How does a nanobody hold a surface where greasy side chains lie right beside charged ones? Covering the first sheds ordered water, but covering the second costs energy unless a polar partner is supplied. Our target, an HTH LytTR-type domain-containing protein from Portibacter, poses that problem.

The target: MYSFVAFCITQNQDMKIINPLIRKEGEINLMTASKAKIKLISSNKIHIIHKADILYLSADSNYCKVVLKSGKKILCSQTLKSVQEKLKSPHFFRCHQSYVFNMNYLESVCSTMSELHLIDGTIVPISRSNRAELKSLLKIWFD

The starting nanobody: EVQLVESGGGLVQAGGSLRLSCVASGISLSYNVLAWYRQPPGNERDWVATILNDKSDEADSVKGRFTVSRDNAKNTLYLQMNSLEPEDTATYYCWDRTNLIWGQGTLVTVSS

The predicted pose of the binder on its target:
């Protein structure tokens, strides 16, 4: 089986989660600051991390592995679905039953849309049912 | 309570047009990534269109015939469907992919 040539999709590193209701009054709302972080629970430890630091999530049986762009990994006692629901952010795309990735850290996507590459070299599969939507979303996101 | 409610479905002749609406309550649609999906009878849900801010795109099978748009003041997502074909017959769902919320669906039947 031959590897497919990946297309390089330029990622805007300055993209941020924006909620216009928070910004209508010309002030930074504390809700914006609080929504920039997520609480993750592992074993007996609580992690408070910036959503912008999350590179991707993966399923690990009944756990969710949260991988940070620093290389740090957090094994959450929650499911992938549960953690994804707490993110509430358009930057995170569930591209596969076992993966959610942060679009800000996308480096390239292969021409068949079967896999994507993150900036740390991680390769993430794209399930068939998500390929058309992801391709379209990447076009409107980065154009 | 948070919900998305689709409306505007019905029976239409081939070549006709329909406009679907998806009204959100308990949540704002502003700046969310929103999509339309459809489920033809006996088949899986298929992606139809996605909108982010003022940018949108549609699946190849409907491109040029369907247009997704939104009105943030009315907290409403739209799907304008033109030149309808019998293969467009499906239950249409709105999807807030930011918050992972589905609507209940509205049936569109296109007769030949």

Every structure and every effect on binding here comes from a computer model, with no laboratory test behind it. Replacements are always in the binder, numbered straight along its chain rather than by an antibody scheme.

We begin with V33N/T50I. Val33 in CDR1 rests on target Pro90, while Thr50 in CDR2 grazes target Glu133, Leu137 and Ile140. Is this a help, a hindrance, or neither?

Prediction: a help. Asn33 keeps the proline contact, and Ile50 settles against target Glu133 and Leu137. The larger side chain may fill spare room, though either replacement could be responsible. The variant becomes the running best.

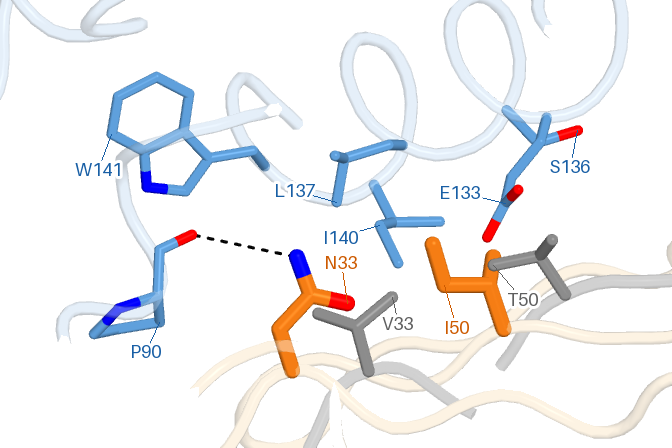
V33N/T50I near target Pro90, Glu133 and Leu137, with old side chains gray, new ones orange and target residues blue. Throughout, dashed lines are the polar contacts of just the one model drawn; the discussion ignores those that don't recur across predictions.

Next comes L52I/K55Q, both in CDR2. Leu52 lies against target Leu137 and Trp141, and Lys55 against target Ile140 and Asp143. The variant and the running best bind about equally: true or false?

Prediction: false; the variant binds far worse. The pose shifts, Ile52 trades Trp141 for Ile140, Gln55 loses Asp143, and binder Arg97 loses its salt bridge to target Glu133. Altered branching or the missing charge could be to blame.

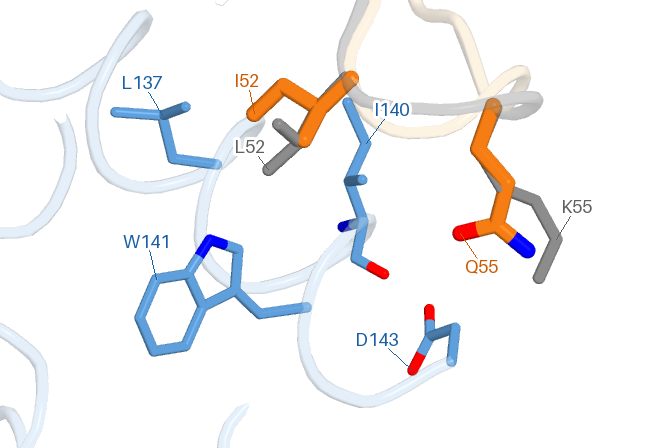
L52I/K55Q by target Ile140, Trp141 and Asp143, with the old binder laid onto the new pose.

Consider Y31D/R97Q. Tyr31 in CDR1 only brushes target Pro90; Arg97 in CDR3 leans on target Phe93 and pairs with Glu133. Is the variant a tighter or a looser binder?

Prediction: neither; it roughly matches the running best, which stays. Asp31 remains peripheral, and Gln97 hydrogen-bonds to the backbone of target Phe92, perhaps making up for the lost salt bridge.

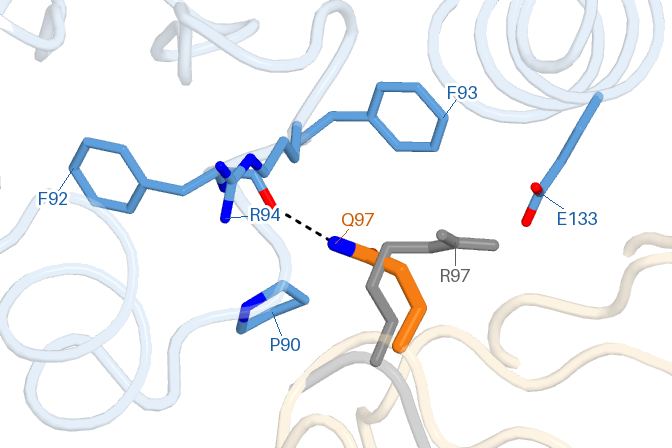
R97Q near target Phe92, Phe93 and Glu133.

Now take L52F/D57E/R97L. Leu52 and Arg97 sit as before, and Asp57 in CDR2 hydrogen-bonds to target Ser136 and forms a salt bridge with Lys139. Your verdict: tighter, looser, or the same?

Prediction: much looser. The model finds no dependable placement, so there are no new contacts to read. Glutamate may overreach aspartate's partners, and leucine offers no polar group, but the causes are entangled.

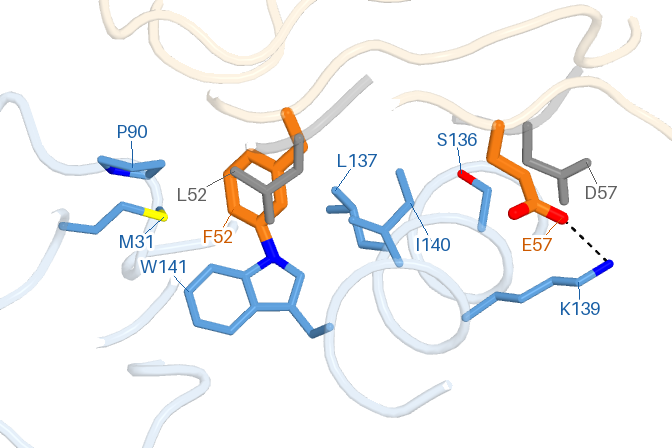
L52F and D57E near target Ser136, Lys139 and Trp141.

In I27V/K55Q, Ile27 of CDR1 has no lasting target contact, whereas Lys55 meets target Ile140 and Asp143. Would you anticipate weaker binding?

Prediction: yes, far weaker. The binder shifts, and Gln55 again keeps only Ile140. With position 27 off the interface, suspicion falls on losing lysine's positive charge near the target's aspartate, although an effect on loop shape remains possible.

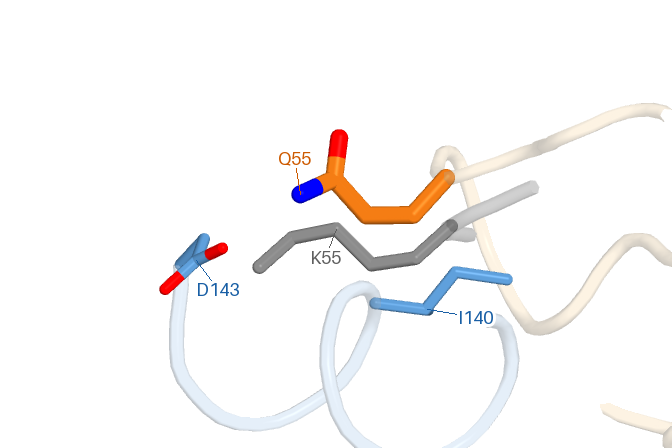
K55Q beside target Ile140 and Asp143.

What about L52F/D57E/T98S? Leu52 touches target Leu137 and Trp141, Asp57 engages Ser136 and Lys139, and Thr98 in CDR3 touches target Lys88 and Ser89. Help, hindrance, or neither?

Prediction: a large hindrance, with no reliable pose. Arg97 is intact this time, which points toward the shared L52F/D57E pair, though losing threonine's methyl group may also matter.

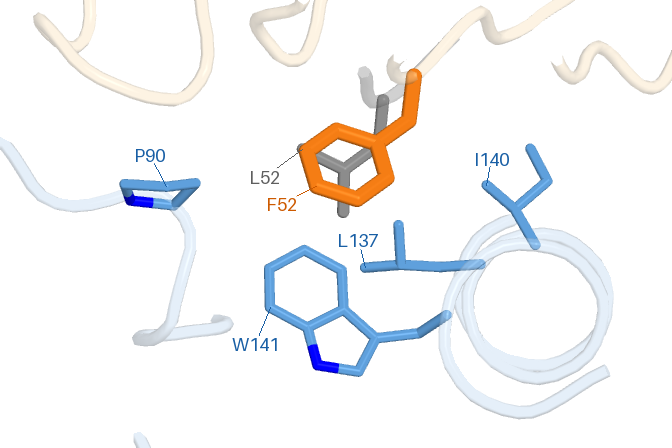
L52F among target Pro90, Leu137, Ile140 and Trp141.

Turn to A35K/T98W/N99D. Ala35 in CDR1 skims target Glu133, Thr98 rests on target Lys88 and Ser89, and neighbouring Asn99 just reaches Lys88. Binding stays about equal: true or false?

Prediction: false; it is far worse, and the complex cannot be placed with confidence. The new charges look complementary on paper, but lysine and tryptophan may need more room than these positions offer.

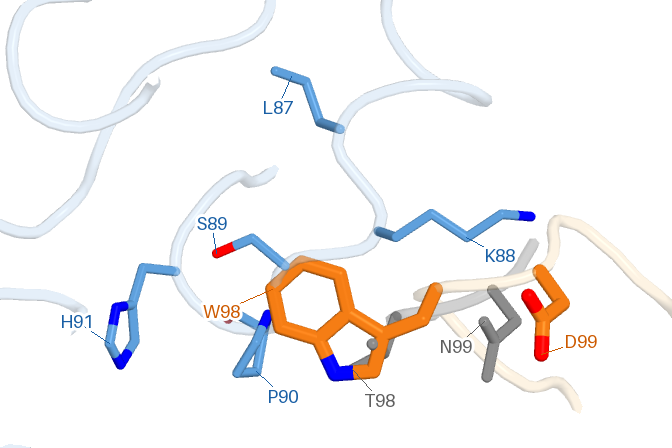
T98W and N99D by target Lys88, Ser89 and Pro90, with the variant laid onto the earlier pose.

Here is S28N/L100P. Ser28 in CDR1 makes no steady contact, and Leu100 in CDR3 covers target Gln84 and Glu85. Tighter or looser than the running best?

Prediction: looser. Asn28 still has no steady partner, and Pro100 keeps only Glu85. Proline's shorter reach and constrained backbone probably suit this spot poorly.

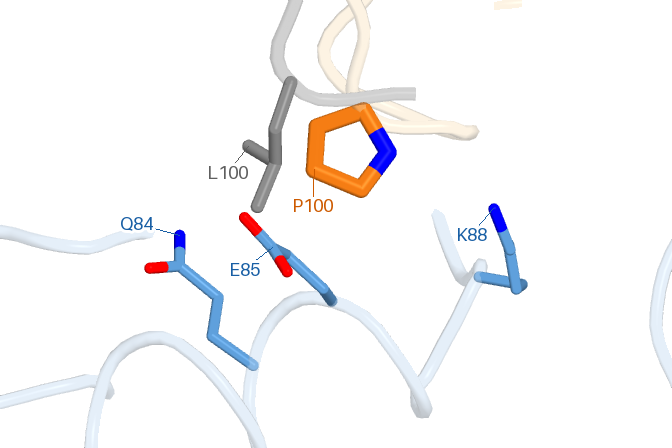
L100P near target Gln84, Glu85 and Lys88.

Try K55V/R97K. Lys55 contacts target Ile140 and Asp143; Arg97 contacts target Phe93 and Glu133. What is your verdict on binding?

Prediction: much looser, with no trustworthy pose. Lysine preserves the charge at 97, so the likelier culprit is valine, short and uncharged, at 55.

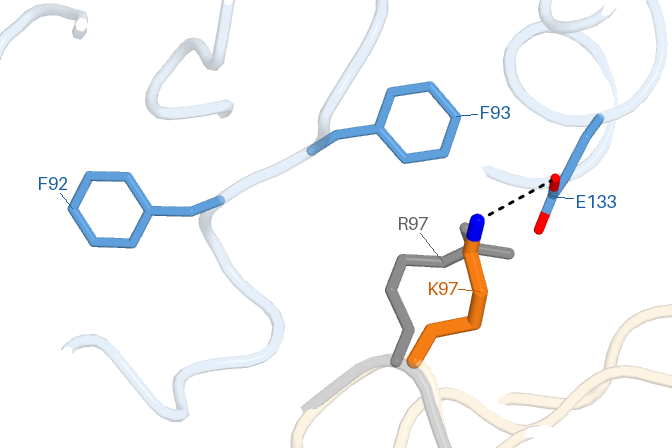
R97K near target Phe92, Phe93 and Glu133.

With L52I/S56D, we alter Leu52, on target Leu137 and Trp141, and Ser56 of CDR2, at the fringe of target Ile140. Should we expect the variant to bind less well?

Prediction: yes, far less well; no convincing complex emerges. Both Ile52 variants have fared badly, so branching close to the backbone may fit poorly, but an acid beside a greasy residue is also suspect.

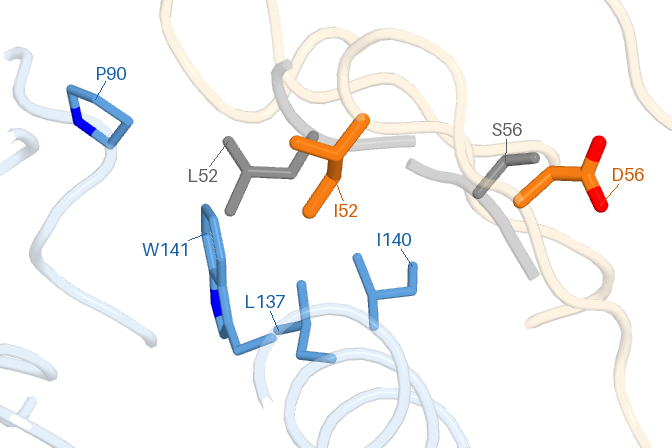
L52I/S56D near target Leu137, Ile140 and Trp141.

Now L52H/R97Q. Again, Leu52 meets target Leu137 and Trp141, and Arg97 meets target Phe93 and Glu133. Does this help, hinder, or do neither?

Prediction: it helps greatly, and both replacements enter the running best. His52 lies against target Ile140 and Trp141, while Gln97 bonds to the Phe92 backbone and touches Phe93. Binder Asn33 gains target Leu137, and Ile50 gains Ser136 and Ile140. Since R97Q changed little alongside Y31D, histidine's flat, polar ring plausibly drives this closer seating, though it is never tested alone.

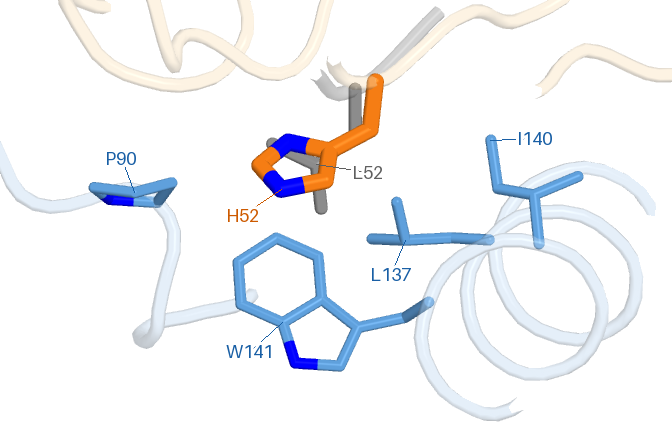
L52H among target Pro90, Leu137, Ile140 and Trp141.

Consider N33W/T98S. Asn33 now hydrogen-bonds to the backbone of target Pro90 and nestles against Leu137 and Trp141; Thr98 touches target Ser89 and Pro90. The variant binds about as well as the running best: true or false?

Prediction: false; it binds far worse and has no reliable pose. Tryptophan probably crowds a snug site and disrupts the hydrogen bond, while serine offers less surface.

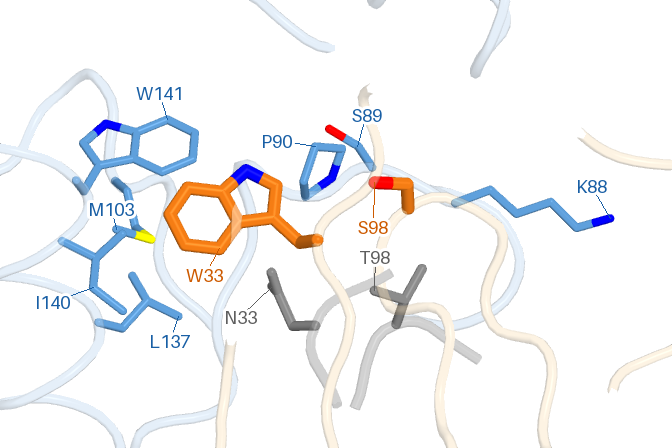
N33W/T98S near target Ser89, Pro90, Leu137 and Trp141.

Next is Y31Q/H52Y. Tyr31 grazes target Pro90, and His52 contacts target Ile140 and Trp141. Is the variant tighter or looser?

Prediction: neither, so the running best stands. Gln31 only brushes target Glu25 and Pro90. Tyr52 keeps histidine's partners and adds Pro90, suggesting that another polar ring can serve, and that extra contact need not bring a gain.

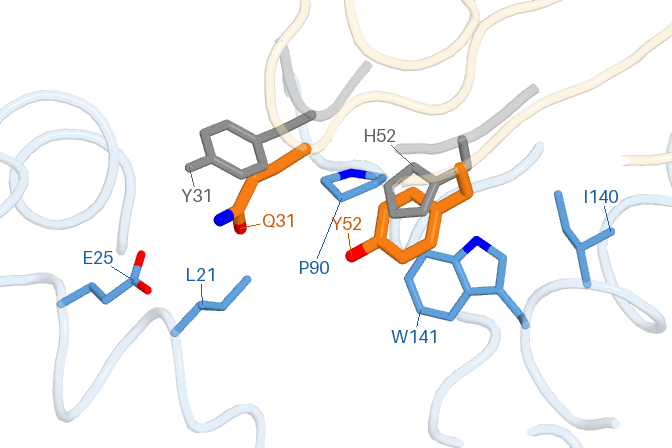
Y31Q/H52Y near target Glu25, Pro90, Ile140 and Trp141.

Take K55Y/D57N. Lys55 rests on target Ile140 and hydrogen-bonds to the Asp143 backbone; Asp57 engages target Ser136 and Lys139. Tighter, looser, or the same?

Prediction: much looser, without a dependable placement. Both charges vanish, and asparagine, though shaped like aspartate, cannot form the salt bridge. Either loss might suffice.

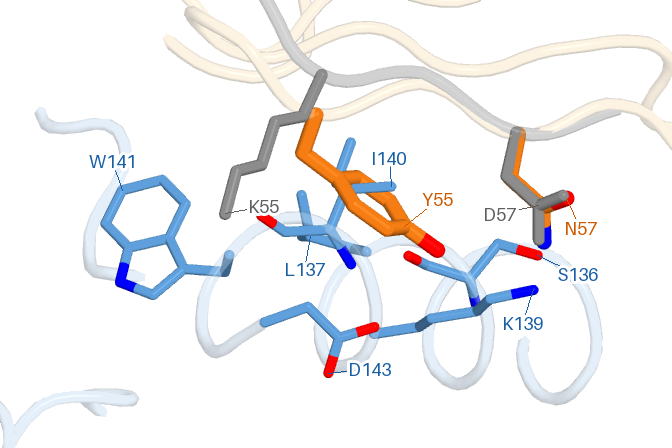
K55Y/D57N by target Ser136, Lys139 and Asp143, with the variant laid onto the earlier pose.

In H52W/K55D, the outgoing His52 touches target Ile140 and Trp141, and Lys55 reaches Ile140 and the Asp143 backbone. Would you anticipate a loss of binding?

Prediction: yes, a large one, and the pose is unresolved. Asp55 would put like charge near target Asp143, and tryptophan may be too bulky where tyrosine fits.

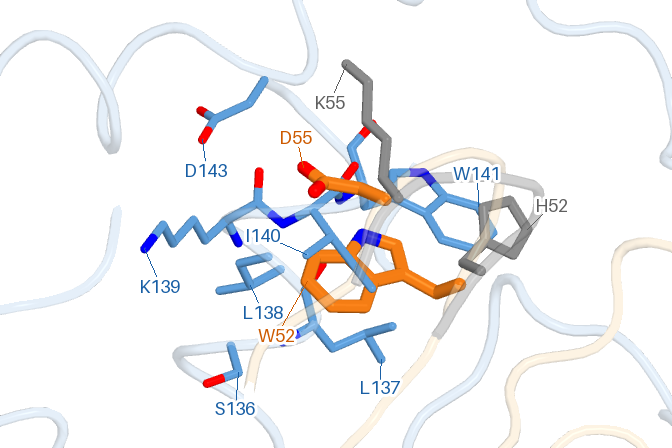
H52W/K55D by target Ile140, Trp141 and Asp143, with the variant laid onto the earlier pose.

What of Y31D/I50T/L100I? Tyr31 skims target Pro90, Ile50 spans target Glu133, Ser136, Leu137 and Ile140, and Leu100 covers target Gln84 and Glu85. Help, hindrance, or neither?

Prediction: a help, and all three pass into the running best. Asp31 stays marginal, Thr50 keeps Leu137 and Ile140, Ile100 keeps Gln84, and binder His52 loses Ile140. These reduced contacts do not explain the gain. The return to threonine does caution us against crediting isoleucine for the first round.

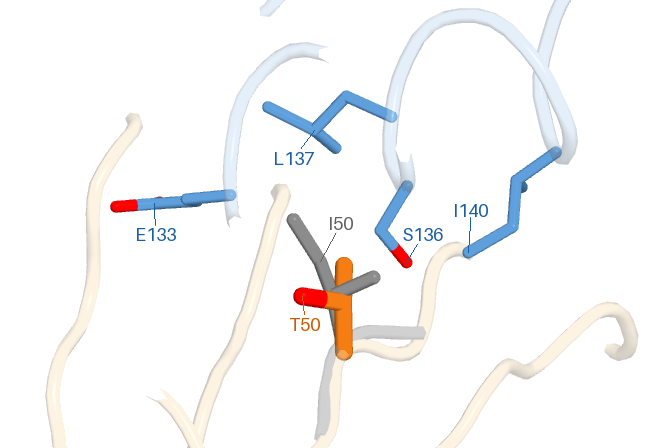
I50T near target Glu133, Ser136, Leu137 and Ile140.

Now A35L/D57S. Ala35 just reaches target Glu133, while Asp57 bonds to target Ser136, pairs with Lys139 and touches Ile140. Binding is about unchanged: true or false?

Prediction: false; it is far worse, with no credible pose. Serine gives up the salt bridge, and leucine may crowd the target's glutamate.

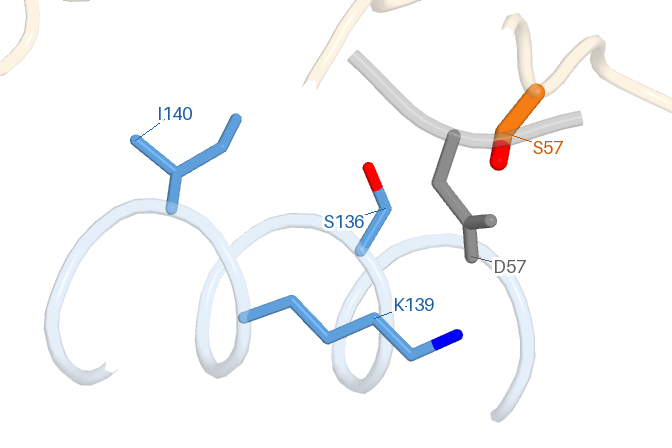
D57S beside target Ser136, Lys139 and Ile140.

Consider T50K/D57Q. Thr50 sits on target Leu137 and Ile140, and Asp57 holds target Ser136 and Lys139. Tighter or looser than the running best?

Prediction: much looser, and again the binder cannot be placed reliably. Lysine would bring charge onto a greasy patch, while glutamine removes the counter-charge for target Lys139.

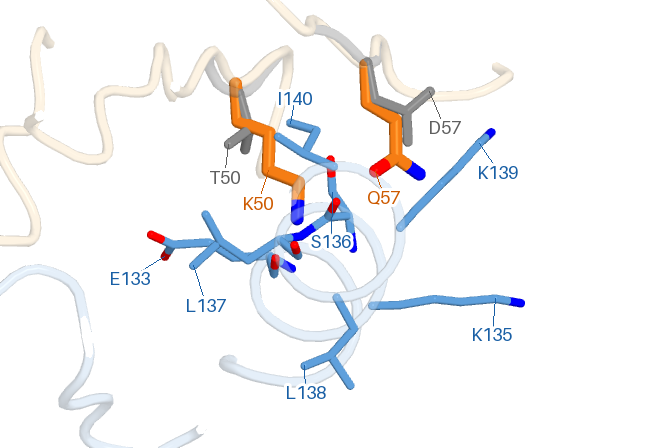
T50K/D57Q by target Leu137, Lys139 and Ile140, with the variant laid onto the earlier pose.

The best design overall therefore carries Y31D/V33N/L52H/R97Q/L100I. Its modelled interface is confident, and it is predicted to bind far better than the start.

Its sequence: EVQLVESGGGLVQAGGSLRLSCVASGISLSDNNLAWYRQPPGNERDWVATIHNDKSDEADSVKGRFTVSRDNAKNTLYLQMNSLEPEDTATYYCWDQTNIIWGQGTLVTVSS

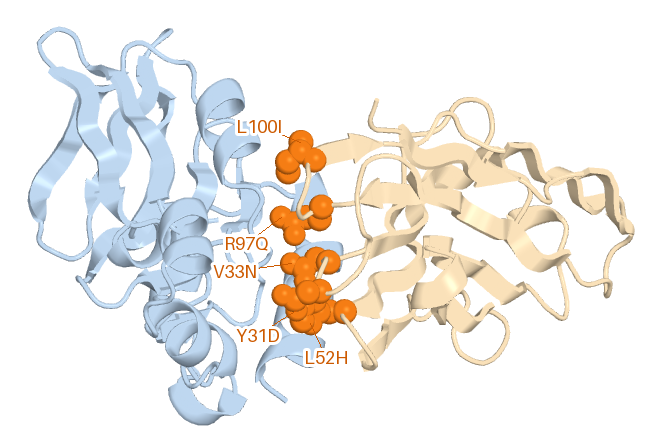
The final complex, with the target pale blue, the binder pale orange and side chains that differ from the start as orange spheres.

So what does this target want? Around its Pro90, Leu137, Ile140 and Trp141, the predictions favor modest side chains that combine packing with polarity: asparagine at binder position 33, hydrogen-bonding to the Pro90 backbone and Trp141, threonine at 50, and histidine or tyrosine at 52. They favor keeping binder Lys55 on target Ile140, and Asp57 with target Ser136 and Lys139. Every variant altering either fares far worse, though always with other replacements present.

Target Glu133 takes hydrogen bonds from binder Tyr37 and Trp95, with binder Trp47 lying alongside, and appears not to need a salt bridge. In CDR3, the predictions favor Gln97 for the target's Phe92 backbone and Phe93, Thr98 for its Ser89 and Pro90, and a branched hydrocarbon at 100 for its Gln84. Binder position 31 seems permissive.

With the caution that replacements came in groups, the predictions argue against bulk at 33, 35 and 98, trimming 98 to serine, lysine at 50, isoleucine or tryptophan at 52, and proline at 100. Phenylalanine at 52 remains in doubt, since it only appeared together with D57E.